# A nanobody against a gammaproteobacterial thioredoxin-like domain

The surface covered in this design combines β-strands with the helices and loops beside them, and mixes exposed hydrophobic side chains with charged ones. It belongs to a thioredoxin-like fold domain-containing protein from unclassified Gammaproteobacteria, and the binder is a 125-residue nanobody.

Target sequence: MHIRFVKKIKADGNPCRKCIEVEQRLKDAGLLSRIDQIVIADETDLQSEGMRLAREYKVETAPFFIVENDAGETMVYTIFLKFLKEVLQPELTQKHHVSS

Starting nanobody: QVQLVESGGGSVQAGGSLRLSCAASGNTSSIKQMGWFRQGPGKEREGVASIGTSDGSTYYTDSVKGRFTISQDNAKNTIYLQMNSLKPEDTAMYFCAGALVKISTPIYPFDMDYWGRGTQVTVSS

A model of the two together, with the target as the first chain:
Amino acid sequence: MHIRFVKKIKADGNPCRKCIEVEQRLKDAGLLSRIDQIVIADETDLQSEGMRLAREYKVETAPFFIVENDAGETMVYTIFLKFLKEVLQPELTQKHHVSS
Amino acid sequence: QVQLVESGGGSVQAGGSLRLSCAASGNTSSIKQMGWFRQGPGKEREGVASIGTSDGSTYYTDSVKGRFTISQDNAKNTIYLQMNSLKPEDTAMYFCAGALVKISTPIYPFDMDYWGRGTQVTVSS
């Protein structure tokens, strides 16, 4: 399994706010090591690898994840909680009641 | 934990050369990307050069291409920055950094997990 985390860098040189949040949540959960590569989508460079991937997979939001399994099948996740539940923590897919 | 220690900084005249070293110790096998950042007076810390520890792939910011070379010695857990044709604009504190995840270019401070204390490079005209 190979996991790429695509982050958007805005024209002002800062990462998108959601990108910062998602990366911090991965770090806090000890899951950042499950990511094989961070890929940069630079809004000022349409030829940046992340911008090319966004066009290839028709993704309009950031961040997103590209997951390639051992059979070479590719899945794209634009929703962090779905990525977390289906890819990183599938054994914890049982429903949990979360008190707020 | 990983510790990073830079060396090789100093003062040179414009057109001169310096070679920076960064030795890593601790759990160094966890480091997937290493690189050099610099911070000049009144400026933000910026990526200069980086190297993927597994595949040796390199990146350089445009202002240093053709003048700076990053390299690694995996047996010594050390990366180097050979700086040639130095300009006064290269004057900065240079920091070694490492990341737990391989990073496509360019590198940003927010993607780094470990930092050295820095070594000063001063280029006089």
């Amino acid at each position: 399994m190979h996991i790429r985390f695509v982050k958007k860098i805005k024209a002002d040189g800062n990462p998108c706010r959601k990108c910062i949040e998602v990366e911090q949540r991965l770090k806090d959960a000890g899951l950042l090591s499950r990511i094989d590569q961070i890929v940069i989508a630079d809004e000022t460079d349409l030829q940046s690898e992340g911008m090319r991937l966004a066009r290839e997979y028709k993704v309009e939001t950031a961040p997103f994840f590209i997951v390639e399994n051992d059979a070479g099948e590719t899945m794209v996740y634009t929703i962090f909680l779905k990525f977390l539940k289906e890819v990183l923590q599938p054994e914890l897919t049982q429903k949990h009641h979360v008190s707020s | 934990q990983v510790q990073l220690v830079e060396s090789g900084g100093g003062s040179v005249q414009a057109g001169g050369s310096l070679r920076l070293s960064c030795a890593a110790s601790g759990n160094t096998s966890s480091i997937k990307q290493m690189g050099w950042f610099r911070q000049g007076p009144g400026k933000e810390r910026e990526g200069v050069a980086s190297i993927g520890t597994s595949d040796g792939s390199t990146y350089y910011t445009d202002s240093v291409k053709g003048r700076f070379t990053i390299s690694q010695d995996n047996a010594k857990n050390t990366i180097y920055l050979q700086m040639n044709s130095l300009k006064p604009e290269d004057t900065a504190m240079y920091f070694c950094a490492g990341a737990l995840v391989k990073i496509s270019t360019p590198i940003y401070p927010f993607d780094m997990d470990y930092w050295g204390r820095g070594t000063q490079v001063t280029v006089s005209s």

All structures and effects described here are computed, and none has been confirmed by experiment. Residues are numbered sequentially along each chain, without an antibody numbering scheme.

The starting nanobody makes its contacts through CDR3, which lies along the target's strand from Q37 to I40 and reaches across to K7, I9 and P15. Every swap below is in that loop, and each mutant is built on and compared with the current lead, the best design up to that point.

## The strand around I38 and its hydrophobic neighbors

With K102P, predicted binding is weaker. The binder's K102 forms a main-chain hydrogen bond with the target's I38, and the proline mutant cannot be placed reliably on the target. Proline lacks an amide hydrogen and restricts backbone angles, and either property could disturb this strand-like pairing.

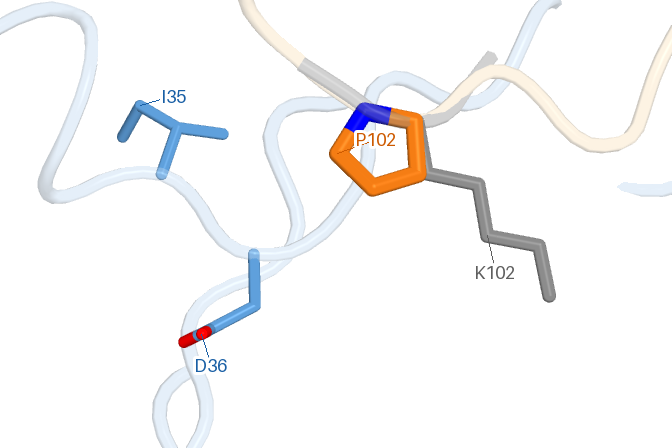
K102P near target residues I35 and D36, with the old side chain in gray, the new one in orange and the target's residues in blue. Here and below, any dashes link polar atoms that lie close in one sampled model; some don't hold up in repeat predictions, and the text doesn't count them.

The pair V101T/Y108N is computed to be unfavorable. In the current lead, V101 nestles among the target's L32, I35, Q37 and I38, while Y108 lies against I9 and I40. Both swaps bring polar groups to largely hydrophobic sites, which may explain why no dependable binding mode emerges. Their separate effects are unknown.

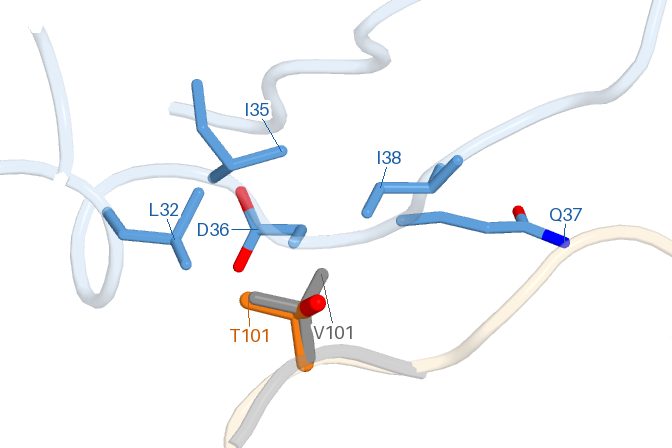
V101T, with the mutant laid onto the earlier design's pose, beside target residues L32, I35, Q37 and I38.

V101F also gives weaker predicted binding. Phenylalanine keeps the position hydrophobic, yet its placement on the target is uncertain. The space that valine fills between L32, I35 and I38 may be too small for a ring.

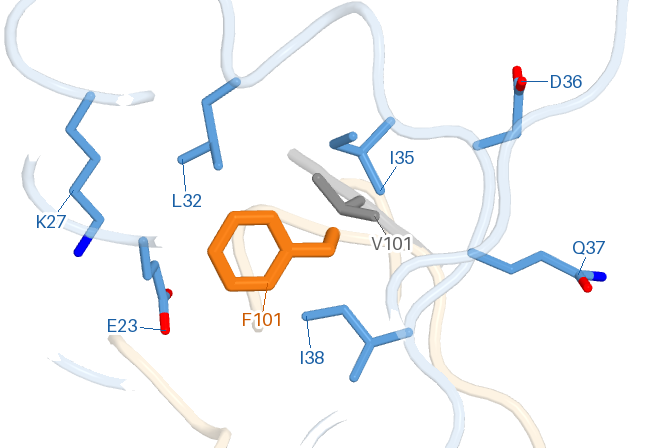
V101F among target residues K27, L32, I35, Q37 and I38.

## The surface around I9, P15 and I40

F110L is computed to be unfavorable. The binder's F110 covers the target's I9 and P15, and with leucine the complex has no well-defined arrangement. A broad, flat ring probably suits this patch better than a smaller, branched side chain.

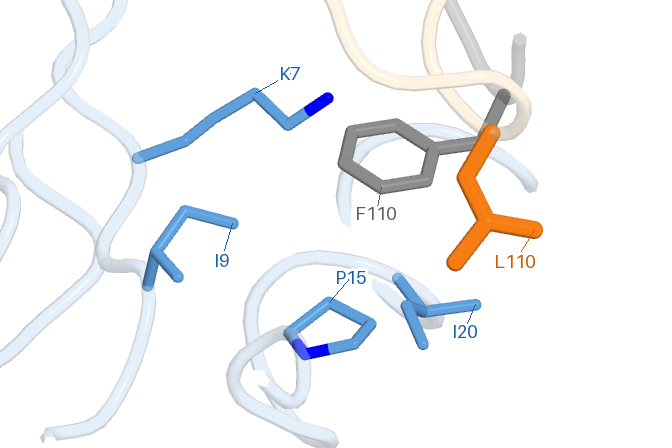
F110L beside target residues K7, I9, P15 and I20.

Y108F leaves predicted binding essentially unchanged. Phenylalanine rests on the target's I9 and I40 just as tyrosine does, so the hydroxyl appears to add little in this pose. The starting design remains the current lead.

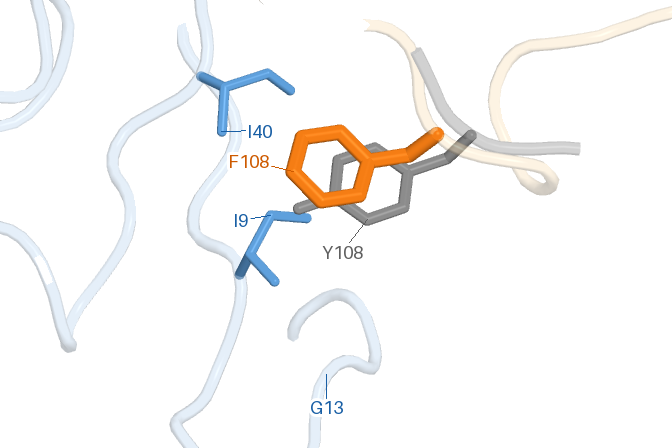
Y108F beside target residues I9, G13 and I40.

## Along the strands, from Q37 to K7

S104N makes predicted binding stronger. Serine hydrogen-bonds to the backbone of the target's I38 and I40, whereas asparagine leans against Q37. Elsewhere, the binder's L100 reaches L32 and F110 reaches I40, although D113 comes near the like-charged E23. The gain may therefore come from a resettling of the whole loop. This mutant becomes the current lead.

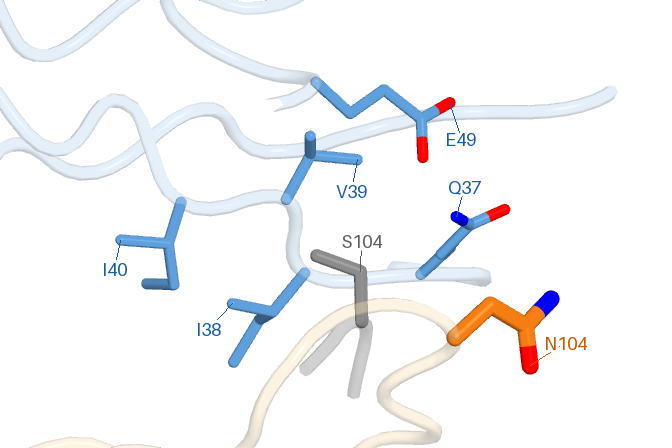
S104N alongside the target's Q37 to I40 and E49.

For D111W, predicted binding is much weaker. The binder's D111 forms a salt bridge with the target's K7 and touches I40, and the tryptophan mutant finds no convincing position. The swap removes the charge pair and adds a bulky double ring that may not fit here.

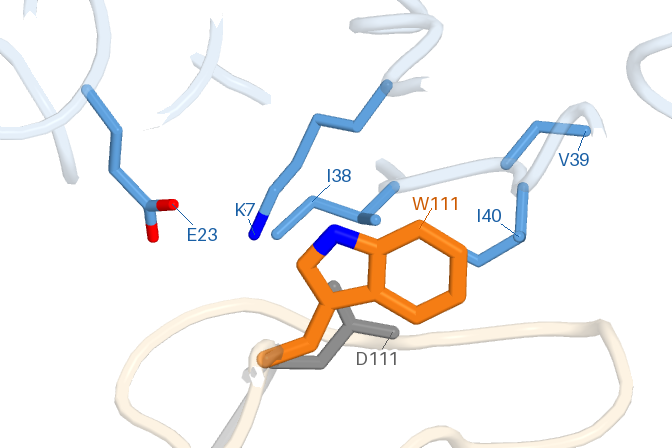
D111W, with the mutant laid onto the earlier design's pose, near target residues K7, E23, I38 and I40.

Y108T is computed to be strongly unfavorable. In the current lead, Y108 lies against the target's I9, I40 and D42, and now hydrogen-bonds to D42 as well. Threonine has a hydroxyl but is probably too short to do either job, and the mutant's pose is unresolved.

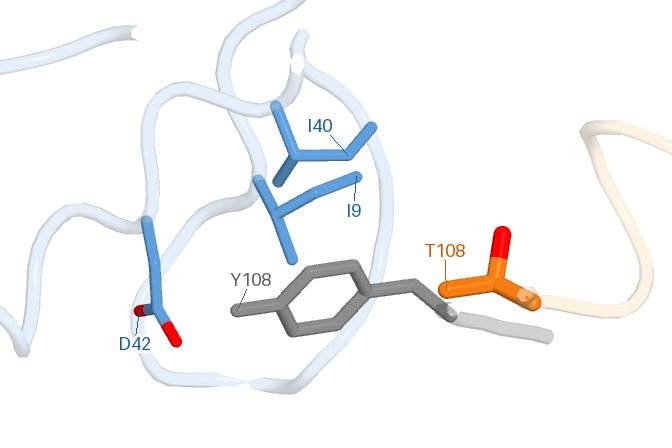
Y108T beside target residues I9, I40 and D42.

With L100P/D111Y, predicted binding is much stronger, and both swaps are carried forward. Proline keeps leucine's contact with the target's L32 and may stiffen the loop. Tyrosine gives up the salt bridge but spreads over K7, K8, I9, P15 and I40, with a hydrogen bond to the backbone of K8. The binder's N104 also gains a contact with V39, while F110 withdraws from K7 and I40. The tyrosine's broad contact is a tempting explanation, but this mutant cannot divide the credit between the swaps.

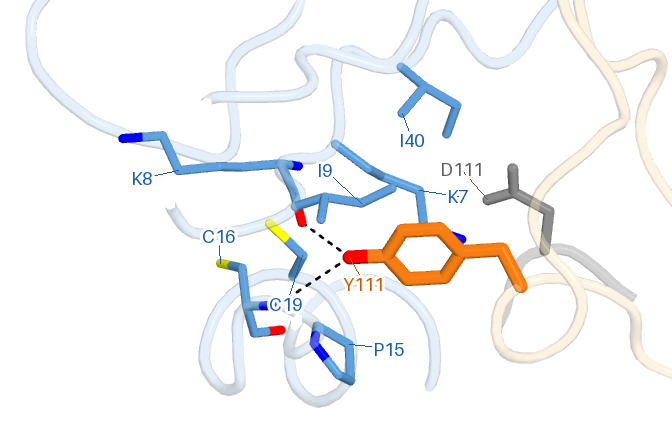
D111Y among target residues K7, K8, I9, P15, C16 and I40.

N104S, which restores the original residue, is computed to be favorable and joins the current lead. By now asparagine has a main-chain bond to the target's I38 and a hydrogen bond to E49. Serine keeps both and exchanges a contact with V39 for one with Q37. That small difference does not clearly explain the gain, but the reversal suggests that the preference at 104 depends on the rest of the loop.

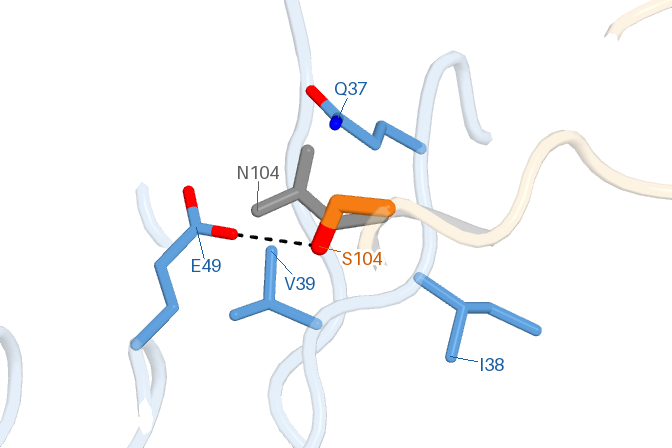
N104S near target residues Q37, I38, V39 and E49.

## The P15 and I20 patch and the polar contacts at D42 and E49

F110H makes predicted binding much weaker. Phenylalanine now spans the target's P15 and I20, whereas histidine reaches only P15, and the binder's I103 also loses touch with I38. A smaller, more polar ring seems a poor match for this hydrophobic patch.

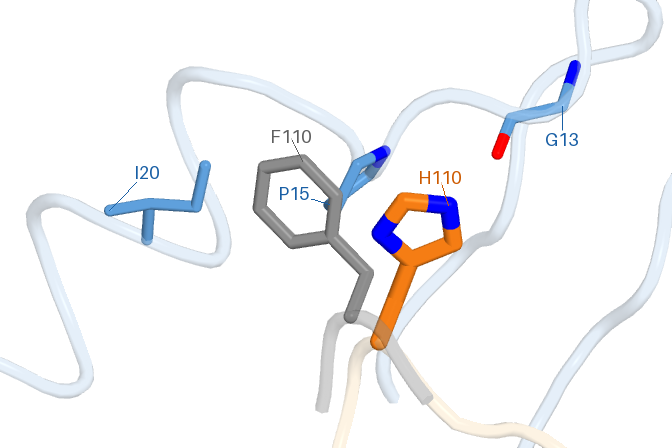
F110H beside target residues G13, P15 and I20.

Y108F, made this time on the current lead, is computed to be strongly unfavorable. Phenylalanine cannot supply tyrosine's hydrogen bond to the target's D42, and the mutant has no trustworthy pose. That bond is absent from the starting design, where the same swap is neutral, so the hydroxyl probably matters once it has a partner.

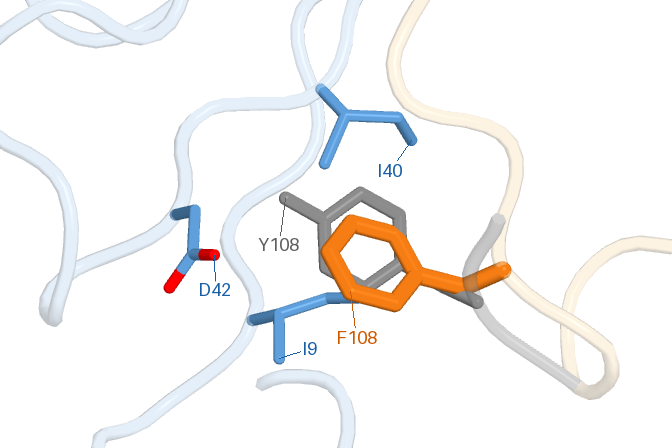
Y108F beside target residues I9, I40 and D42.

Predicted binding is also much weaker with F110P. Proline stays in touch with the target's P15 but falls short of I20, and the contact between the binder's I103 and I38 again disappears. The resemblance to the histidine mutant suggests that reach matters here as well as hydrophobicity.

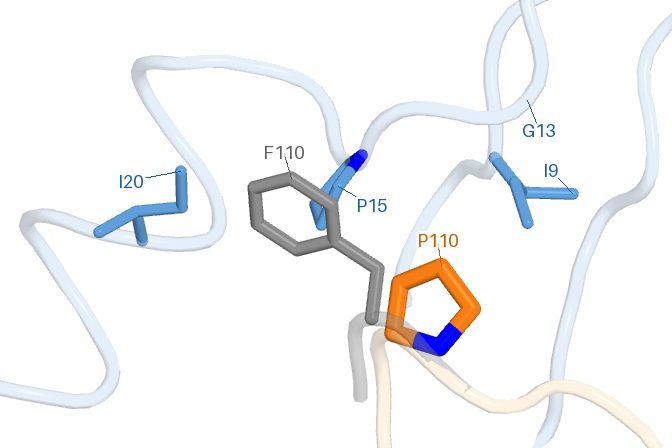
F110P near target residues I9, P15 and I20.

S104G proves strongly unfavorable in the computation. Glycine retains the main-chain bond to the target's I38 but loses the contact with Q37 and the hydrogen bond to E49, and the binder's Y111 slips off P15. Backbone pairing alone appears insufficient, and glycine's flexibility may loosen the loop further.

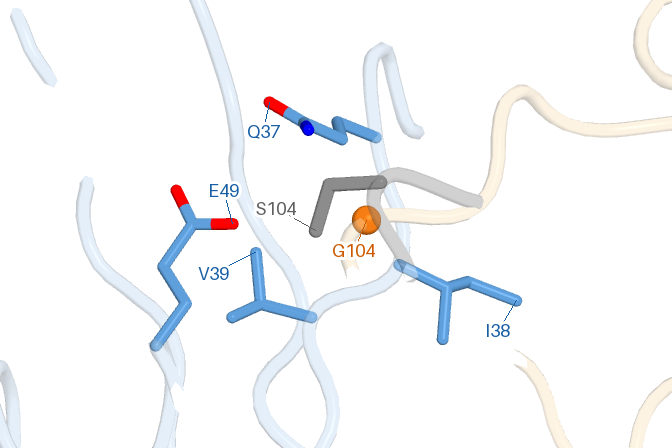
S104G near target residues Q37, I38, V39 and E49.

## Across the loop, from L32 to P15

P100E/F110D gives much weaker predicted binding. Where proline sits against the target's L32, glutamate only grazes K27 and L32. Aspartate at 110 keeps P15 but loses I20, while the binder's I103 and Y111 lose I38 and P15, respectively. Both swaps put a charge against hydrophobic surface, so either could be responsible.

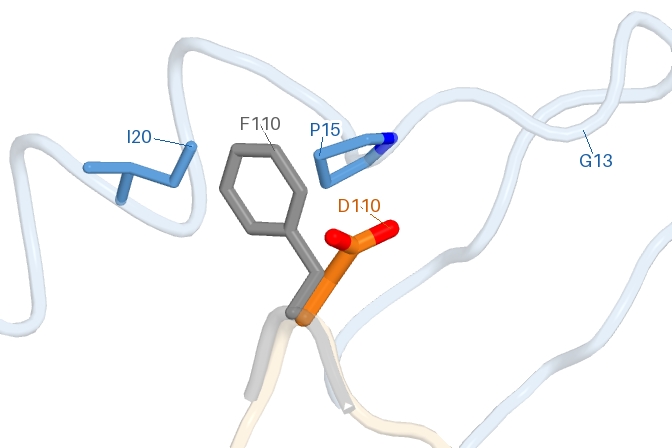
F110D beside target residues G13, P15 and I20.

With Y111S, predicted binding stays about the same, and the current lead keeps its tyrosine. That residue covers the target's K7, I9, P15 and I40 and hydrogen-bonds to the backbone of K8 and C16, whereas serine merely brushes K7 and I40. New contacts may compensate: the binder's F110 meets K7 and forms a backbone hydrogen bond with it, and S104 reaches V39. Tyrosine's many contacts thus appear dispensable, a reason not to assign it the earlier gain from L100P/D111Y.

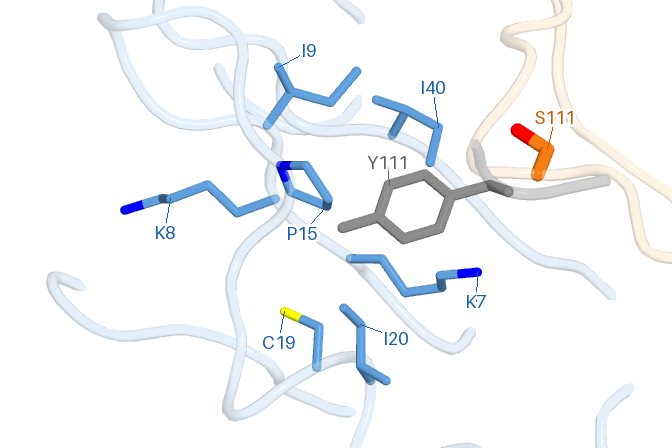
Y111S among target residues K7, K8, I9, P15 and I40.

I103L/F110L is computed to be strongly unfavorable. Leucine at 103 preserves the contact with the target's I38, but leucine at 110 holds only P15 and misses I20, and the binder's Y111 leaves P15. The earlier result for F110L alone points toward position 110, though a cost from I103L cannot be excluded.

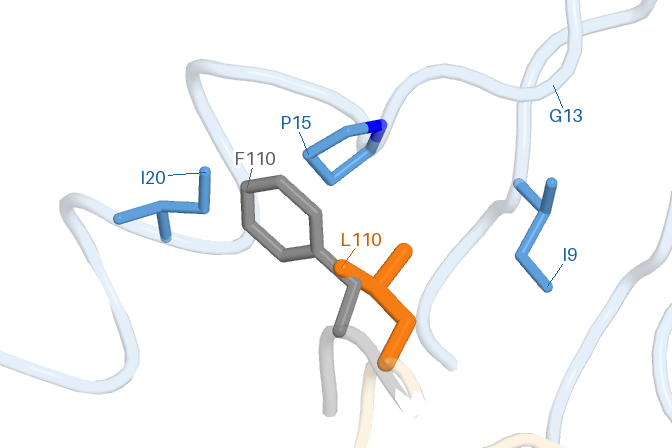
F110L near target residues I9, P15 and I20.

## What this surface asks of a binder

The best design is the lead reached with N104S, which differs from the start only by L100P/D111Y. Its interface is modelled with confidence, and its predicted binding is much stronger than that of the starting nanobody.

Final nanobody: QVQLVESGGGSVQAGGSLRLSCAASGNTSSIKQMGWFRQGPGKEREGVASIGTSDGSTYYTDSVKGRFTISQDNAKNTIYLQMNSLKPEDTAMYFCAGAPVKISTPIYPFYMDYWGRGTQVTVSS

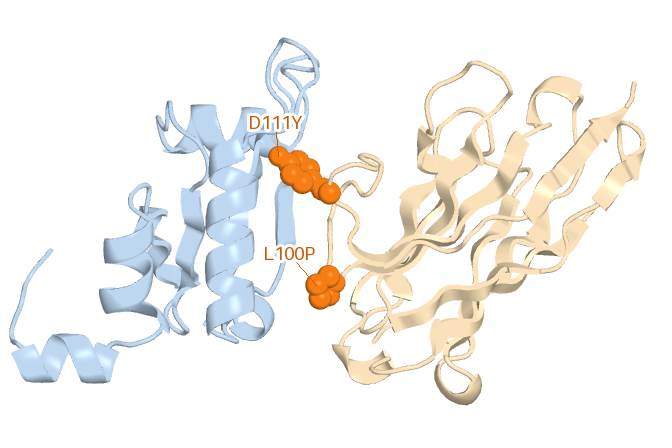
The whole final complex, with the target in pale blue, the binder in pale orange and the side chains that differ from the start as orange spheres.

The predictions favor a CDR3 that pairs with the backbone of the target's I38 through positions 102 and 104, with compact hydrophobic residues nearby: P100 against L32, V101 between L32, I35 and I38, and I103 against I38. Position 104 needs a small polar side chain able to reach E49, with serine preferred in the final loop.

They also favor two particular aromatics. Tyrosine at 108 covers the target's I9 and I40 while hydrogen-bonding to D42, and phenylalanine at 110 spans P15 and I20. Position 111 is more permissive, accepting tyrosine or serine, although tryptophan fares badly in an earlier lead. The binder's D113 sits between a salt bridge with K27 and the like charge of E23, and remains untested.

The swaps to avoid, by these predictions, are proline at 102, a bulky ring at 101, glycine at 104, loss of the ring or hydroxyl at 108, and smaller or more polar residues at 110. Preferences at 104 and 108 shift as the loop changes, so a swap at either is worth reassessing on each new lead.